User: How does a small helical binder grip a surface where greasy, aromatic side chains lie among charged and polar ones? The target is a bacterial RNA polymerase sigma-70 factor.

Target sequence: MRFIGVPKELLLRCQQGDEGAFEALYQTIQADLYGLLWAILRNHDDVTETMQECLIRIFRHIKGLREQEHFPAWLTRLAVNQARTHLKHRRSNPVSFFQFDAGDEHTEEAAGATIAAEGTNPVANAIAREQRRELERAIGKLTPRQRAAIVLYEIEDMSLAEVANALGCSVGAVKFHLFSARRRLRVLLRGLSLTEGKRP

Starting binder: SREERYEERIREFRREIKRIEKLIVSPAFKIANLGDDDVEERERLSKELSKYMKELLSVQEKLRELMRERERDRERDR

The predicted pose of the binder on its target:
Amino acid sequence: MRFIGVPKELLLRCQQGDEGAFEALYQTIQADLYGLLWAILRNHDDVTETMQECLIRIFRHIKGLREQEHFPAWLTRLAVNQARTHLKHRRSNPVSFFQFDAGDEHTEEAAGATIAAEGTNPVANAIAREQRRELERAIGKLTPRQRAAIVLYEIEDMSLAEVANALGCSVGAVKFHLFSARRRLRVLLRGLSLTEGKRP
Amino acid sequence: SREERYEERIREFRREIKRIEKLIVSPAFKIANLGDDDVEERERLSKELSKYMKELLSVQEKLRELMRERERDRERDR
Repeated sequence: MRFIGVPKELLLRCQQGDEGAFEALYQTIQADLYGLLWAILRNHDDVTETMQECLIRIFRHIKGLREQEHFPAWLTRLAVNQARTHLKHRRSNPVSFFQFDAGDEHTEEAAGATIAAEGTNPVANAIAREQRRELERAIGKLTPRQRAAIVLYEIEDMSLAEVANALGCSVGAVKFHLFSARRRLRVLLRGLSLTEGKRP
Repeated sequence: SREERYEERIREFRREIKRIEKLIVSPAFKIANLGDDDVEERERLSKELSKYMKELLSVQEKLRELMRERERDRERDR
């Protein structure tokens, strides 16, 4: 599980608003946070911007963390959600960015996340626009753990043990999340070959 | 030794990263504590934060390059 090395006393000081504790927290988590966001975003500029957003949300919301031992799962969920939001913003353009701020509850934010929205890879760009929209909707219906598991294992090519560590669960749980995610995507995307995108 | 020189250079880059991270944390902390009415201050701090994040990325790229160089030297010395 990533982020498990963070001292509980450090988290308590952060919850008390200690700015020096936030410096120590950032130094402790930044490499793991970067790696997790990279696994999802696959773009250094996007990761840097998303880390900025993550920092602000961590500092604002860490007071709501009741159990320090839940910090790894809490931060993983926060990071995955921020990455998903960032992908929605990038795809939606500046206009959508302002709309997101004004009416986010009506934008159905869960429908927006995409794994490969831009042409950083010619193969990824071969996906038809309609198939991409359907994939985005299907991914939005996955649980956060299912989505993160798919991204980290299928796209980032991390080992099952590495994914389990990143998500704070067992290898068996990762296998279950992957199985469940693939099955869900197959149902949602029937008529497309994306669930069989792992070519023989 | 050469390994000691690499370790010294790595420490220097990590010190620089730590310095920039201190510059990042303060505006992020201030933004987190701003009220809804502080639009101009939030925008100013966001600009400052973005500037330091870009600088951090540049230094991190240099450190990654140094780490790759050390790894190649270790393979050559085996």

Reply: It has to cover the nonpolar patches without stranding polar groups or crowding like charges. All structures and binding effects here are computed, and none is measured.

The binder has two helices. Helix 1 lies against the target's F22, Y26, I56 and F59, while helix 2 meets its Q30, H44, M51 and Q52.

User: What happens in a mutant with R19→E, L66→T and M67→E?

Reply: None of these binder residues has a steady hold on the target. The prediction is essentially unchanged, and the start remains the working design. The replacements make no lasting contact either, which probably explains why added charge and polarity are tolerated.

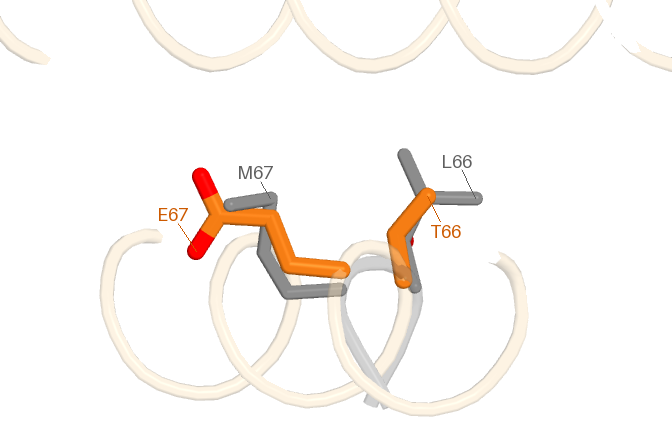
L66→T and M67→E, with no target residue near enough to draw; close-ups show old side chains in gray, new ones in orange and target residues in blue. Throughout, dashed lines are the polar contacts of just the one model drawn; some don't hold up in repeat predictions, and the text doesn't count them.

User: How about K18→Q, F29→Y and M53→Y?

Reply: K18 grazes the target's Q27, F29 rests on its E19, F22 and F59, and M53 lies against its M51 and Q52. The mutant ranks level with the start and is not kept. Q18 has no steady partner. Both tyrosines retain the old packing, with Y29 adding a hydrogen bond to the target's G17 backbone and Y53 reaching its T48. There seems to be room for these rings, though the set brings no net gain.

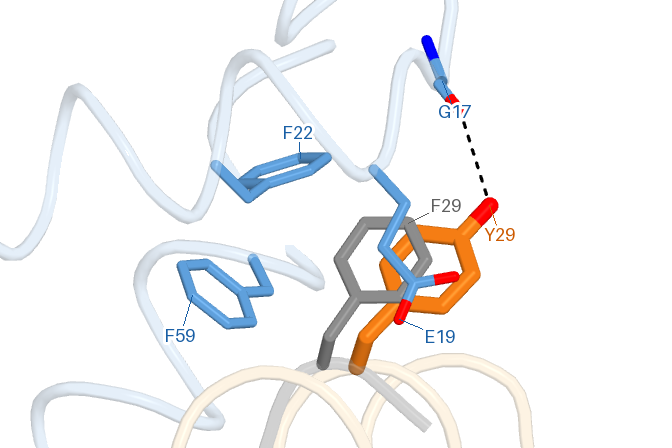
F29→Y beside target G17, E19, F22 and F59.

User: What does E21→N do by itself?

Reply: E21, on helix 1, leans on the target's Y26. The mutant is a better predicted binder and becomes the working design. N21 keeps that contact, while on helix 2, L57 gains the target's D45 and R64 its H44. A neutral amide may suit this spot better than an acid, given the aromatic neighbor and the target's acidic E23 on the same stretch.

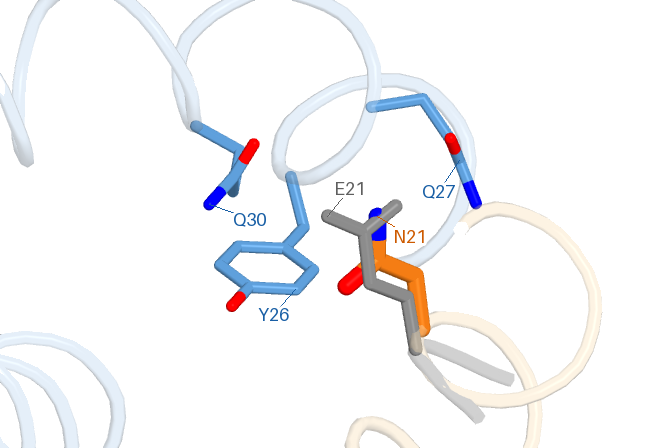
E21→N with target Y26, Q27 and Q30.

User: And K22→E with V25→I?

Reply: K22 sits against the target's E23, and V25 nestles among its F22, E23, Y26 and F59. This pair comes out behind in the prediction and is dropped. E22 hydrogen-bonds to the target's Q27, and N21 to its Q30, but E22 also puts negative charge beside E23. The larger I25 loses F22. Repulsion, a poorer fit or both could be responsible.

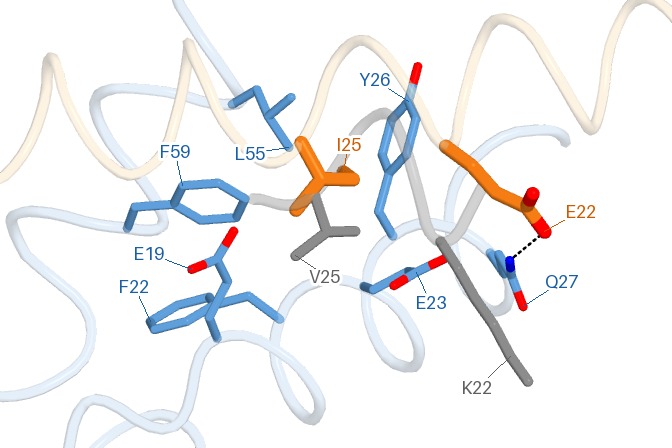
K22→E and V25→I among target F22, E23, Y26, Q27 and F59.

User: What of N21→D, L34→I and L56→M?

Reply: N21 contacts the target's Y26, the loop residue L34 brushes its R60, and L56 skims its Y26 and Q30. The predicted effect is negative, so the working design stands. D21 stays on Y26, I34 has no steady contact, and M56 only grazes Q30. The binder also loses its hold on the target's D45 and its R64 contact with H44. Restoring an acid at 21 is a plausible cause, but the swaps cannot be separated.

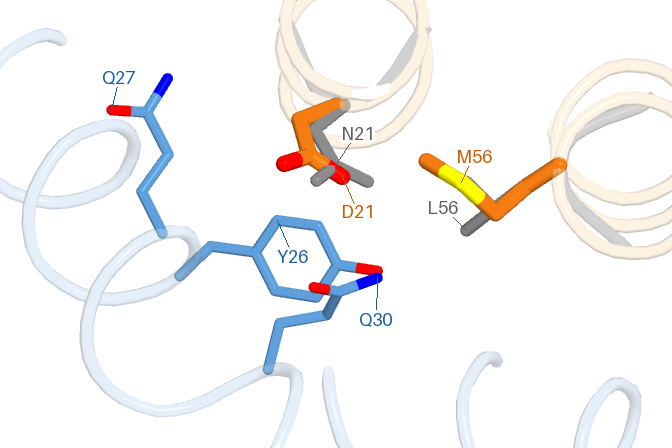
N21→D and L56→M near target Y26, Q27 and Q30.

User: Suppose N21→E is paired with D38→E?

Reply: N21 lies on the target's Y26, while D38, in the loop, has no regular partner. The mutant ranks lower and is set aside. E38 remains free, and F29 loses a contact with the target's G17. E21 touches the target's Y26 and Q27 and hydrogen-bonds to its Q30, yet those contacts may not repay the cost of drawing a charge out of water.

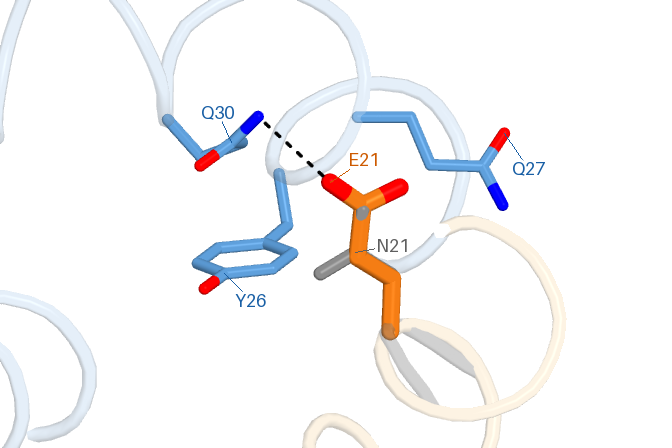
N21→E facing target Y26, Q27 and Q30.

User: What about I31→M?

Reply: The I31 side chain meets the target's I56, and its backbone hydrogen-bonds to the target's R60. Methionine is inferior by the score, so isoleucine stays. M31 preserves both interactions, so the contacts do not explain the drop. Perhaps a flexible chain fits I56 less snugly than a branched one.

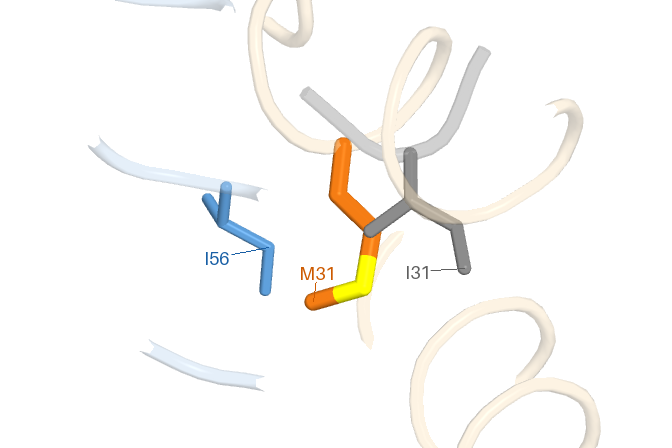
I31→M against target I56.

User: How do V25→A, S50→F and L57→F fare together?

Reply: V25 sits amid the target's F22, E23, Y26 and F59, S50 grazes its Q52, and L57 touches its H44 and D45. The mutant is a far poorer predicted binder and is discarded. No reliable pose emerges, so its contacts are unknown. Alanine might leave a hollow among the aromatic rings, or the phenylalanines might crowd helix 2 off the surface.

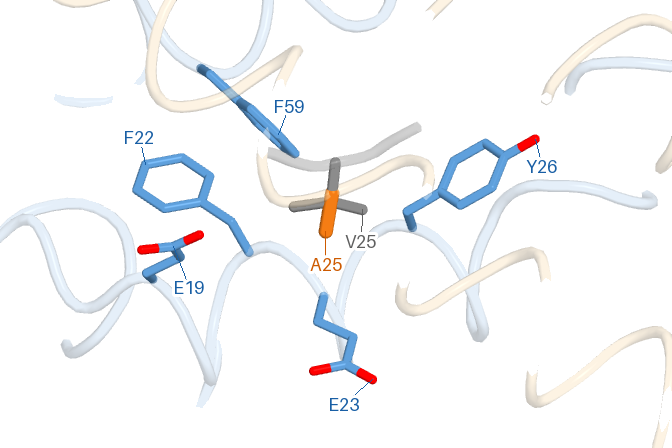
V25→A with target E19, F22, E23, Y26 and F59.

User: What does I31→T give?

Reply: Again, I31 presses on the target's I56 and bonds through its backbone to the target's R60. Threonine comes out far behind in the prediction and is not adopted. The model cannot place this mutant with confidence. Threonine is branched too, but smaller and polar, so this position probably needs nonpolar bulk as well as shape.

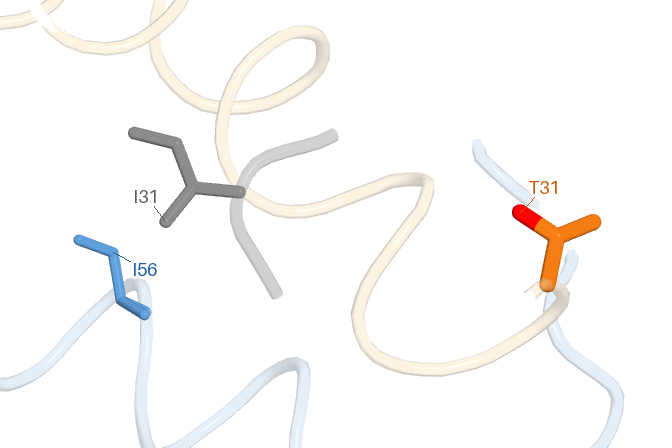
I31→T laid onto the working design's pose, beside target I56.

User: And L49→A?

Reply: L49, on helix 2, spans the target's Q52 and I56. The mutant ranks lower, and leucine is retained. A49 reaches only Q52. The binder's L57 picks up the target's Y34 but loses D45, while A32 slips off the target's R60 and R64 off its H44. Leucine likely helps I31 cover the target's I56 and steadies both helices.

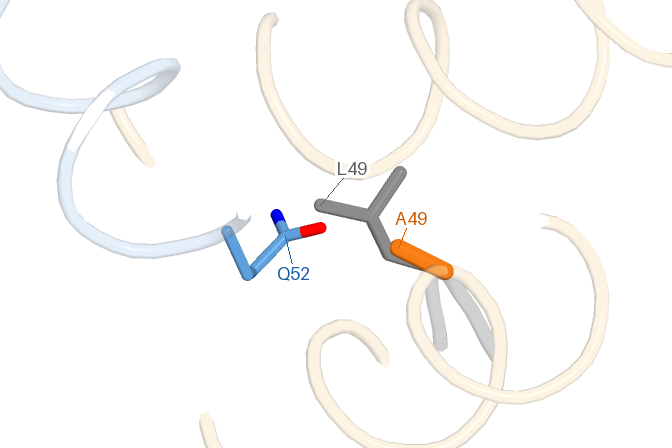
L49→A next to target Q52.

User: What follows from I10→E with N21→E?

Reply: I10 has no lasting target contact, and N21 rests on the target's Y26. The predicted effect is negative, leaving the working design as it is. E10 finds no partner, and E21 still touches Y26. The result fits a preference for a neutral residue at 21, although losing I10 could also disturb the binder's own packing.

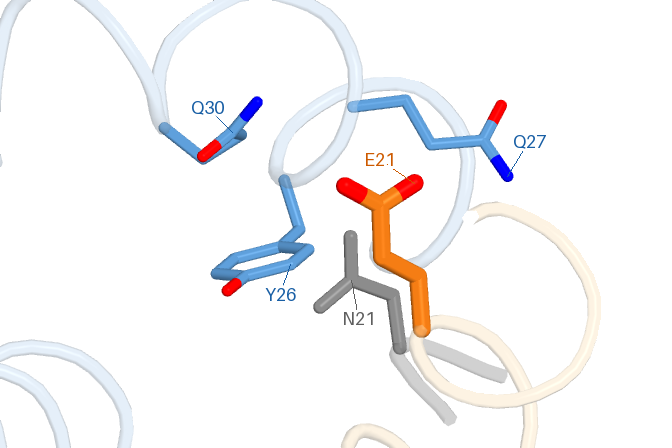
N21→E alongside target Y26, Q27 and Q30.

User: How about E75→W?

Reply: E75, near the end of helix 2, forms a salt bridge with the target's R129. The score is practically unmoved, and the swap is not kept. W75 lies against R129 instead. A ring on arginine may substitute for the charge pair, or this outlying contact may simply matter little.

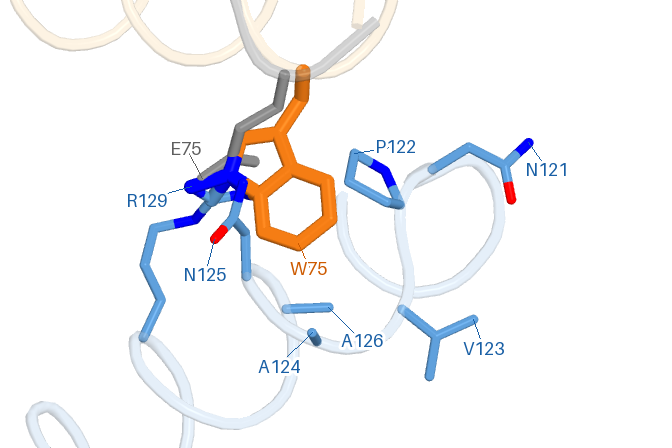
E75→W near target N121 through A126 and R129.

User: What do R5→E and Q60→R do?

Reply: R5 has no steady partner, and the binder's Q60 only brushes the target's Q30 and Y34. This mutant comes out ahead in the prediction and takes over as the working design. E5 stays uninvolved, while the binder's new R60 hydrogen-bonds to Q30 and lies against Y34. Arginine's reach and flat, hydrogen-donating tip probably suit that amide and ring, though a contribution from R5→E cannot be excluded.

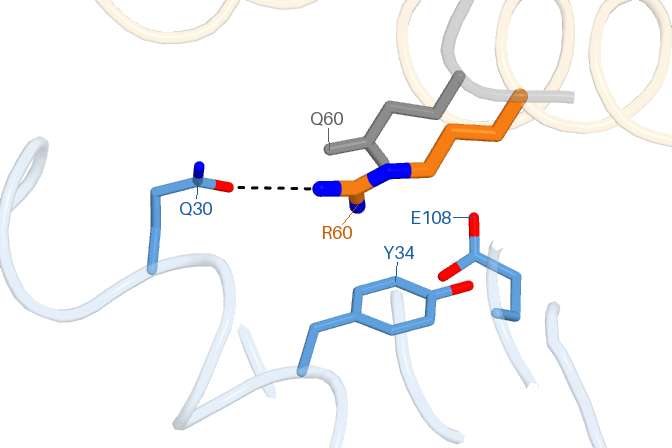
Q60→R with target Q30, Y34 and E108.

User: What about F29→Y, L56→S and E61→F?

Reply: F29 touches the target's G17, E19, F22 and F59, while L56 and E61 have no steady contact in the working design. The mutant is superior by the score, and all three swaps carry forward.

The pose shifts. Y29 keeps F22 and F59, S56 hydrogen-bonds to the target's Q30, and F61 settles on its A111 and T114. The binder's N21 trades a hydrogen bond with the target's Y26 for one with Q27. K22 gains the target's E23 and M53 its Y26, while L57 leaves D45 and R64 leaves H44. A small hydroxyl at Q30 and a ring over a new patch could both help, but no swap is isolated.

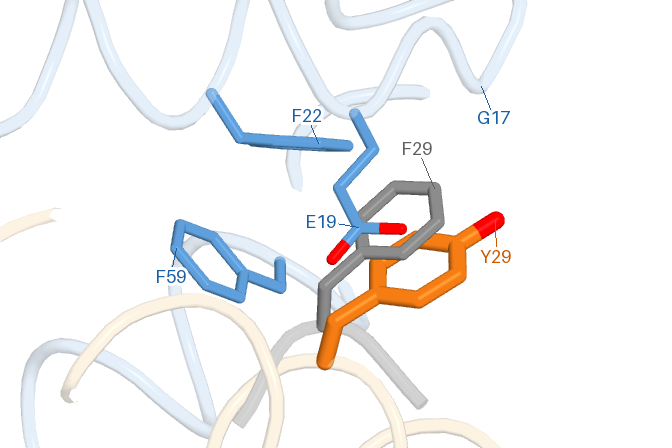
F29→Y amid target G17, E19, F22 and F59.

User: And I20→L with E65→Q?

Reply: Neither old residue engages the target consistently. The mutant ranks about even, so the working design is unchanged. The replacements also lack steady partners, which may be why these mild swaps matter little. Elsewhere, L57 gains the target's I115, and the binder's R42 no longer sits close to the target's R60.

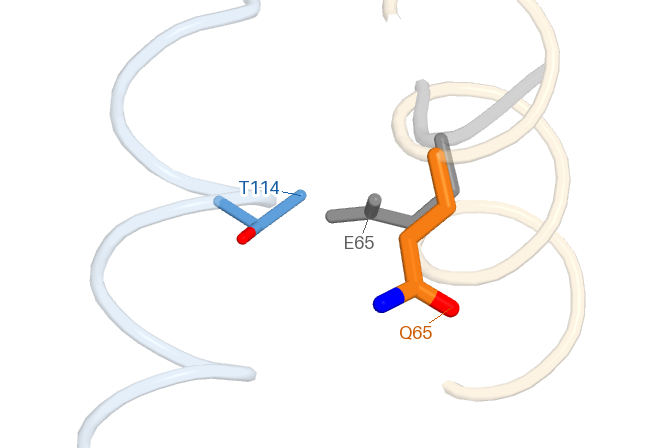
E65→Q near target T114.

User: What happens with I31→F, R42→M and F61→L?

Reply: I31 holds the target's I56 and R60, R42 lies near that same positively charged R60, and F61 covers the target's A111 and T114. The mutant is a poorer predicted binder and is not taken forward. The pose moves, and none of the new residues keeps a steady contact. M53 also loses the target's Y26, and L57 its T48 and M51. Any relief of charge repulsion seems outweighed by lost packing, perhaps because phenylalanine fits poorly at 31 or leucine falls short at 61.

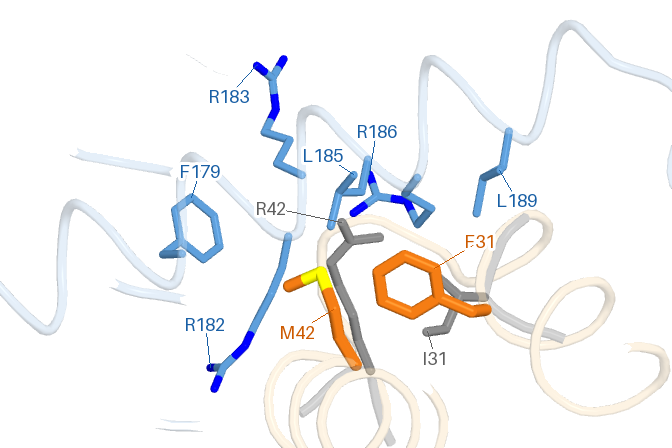
I31→F and R42→M, with the old binder laid onto the new pose and target F179, R182, R183, L185, R186 and L189 drawn.

User: Which design is best overall, and what does this target want?

Reply: The best carries R5→E, E21→N, F29→Y, L56→S, Q60→R and E61→F. It ranks far higher than the start, with a confidently predicted interface.

Final binder: SREEEYEERIREFRREIKRINKLIVSPAYKIANLGDDDVEERERLSKELSKYMKESLSVRFKLRELMRERERDRERDR

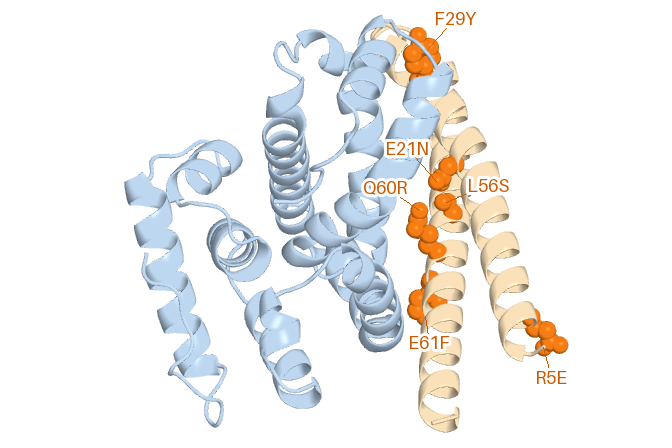
The final complex, with the target pale blue, the binder pale orange and side chains that differ from the start as orange spheres.

The predictions favor a nonpolar core. On helix 1, valine at 25 and an aromatic ring at 29 meet the target's F22 and F59, with A28 and A32 also against F59. Isoleucine at 31 and leucine at 49 cover the target's I56. On helix 2, M53 and L57 spread over the target's T48 and M51, and F61 reaches its A111 and T114.

Beside that core, they favor hydrogen-bond donors around the target's Q30: asparagine at 21, serine at 56 and arginine at 60. Support for the binder's S56, R60 and F61 comes only from combined swaps.

They disfavor an acid at 21, methionine or especially threonine at 31, and alanine at 49. Less certainly, they also argue against phenylalanine at 31, resizing V25, and placing an acid at 22 beside the target's E23.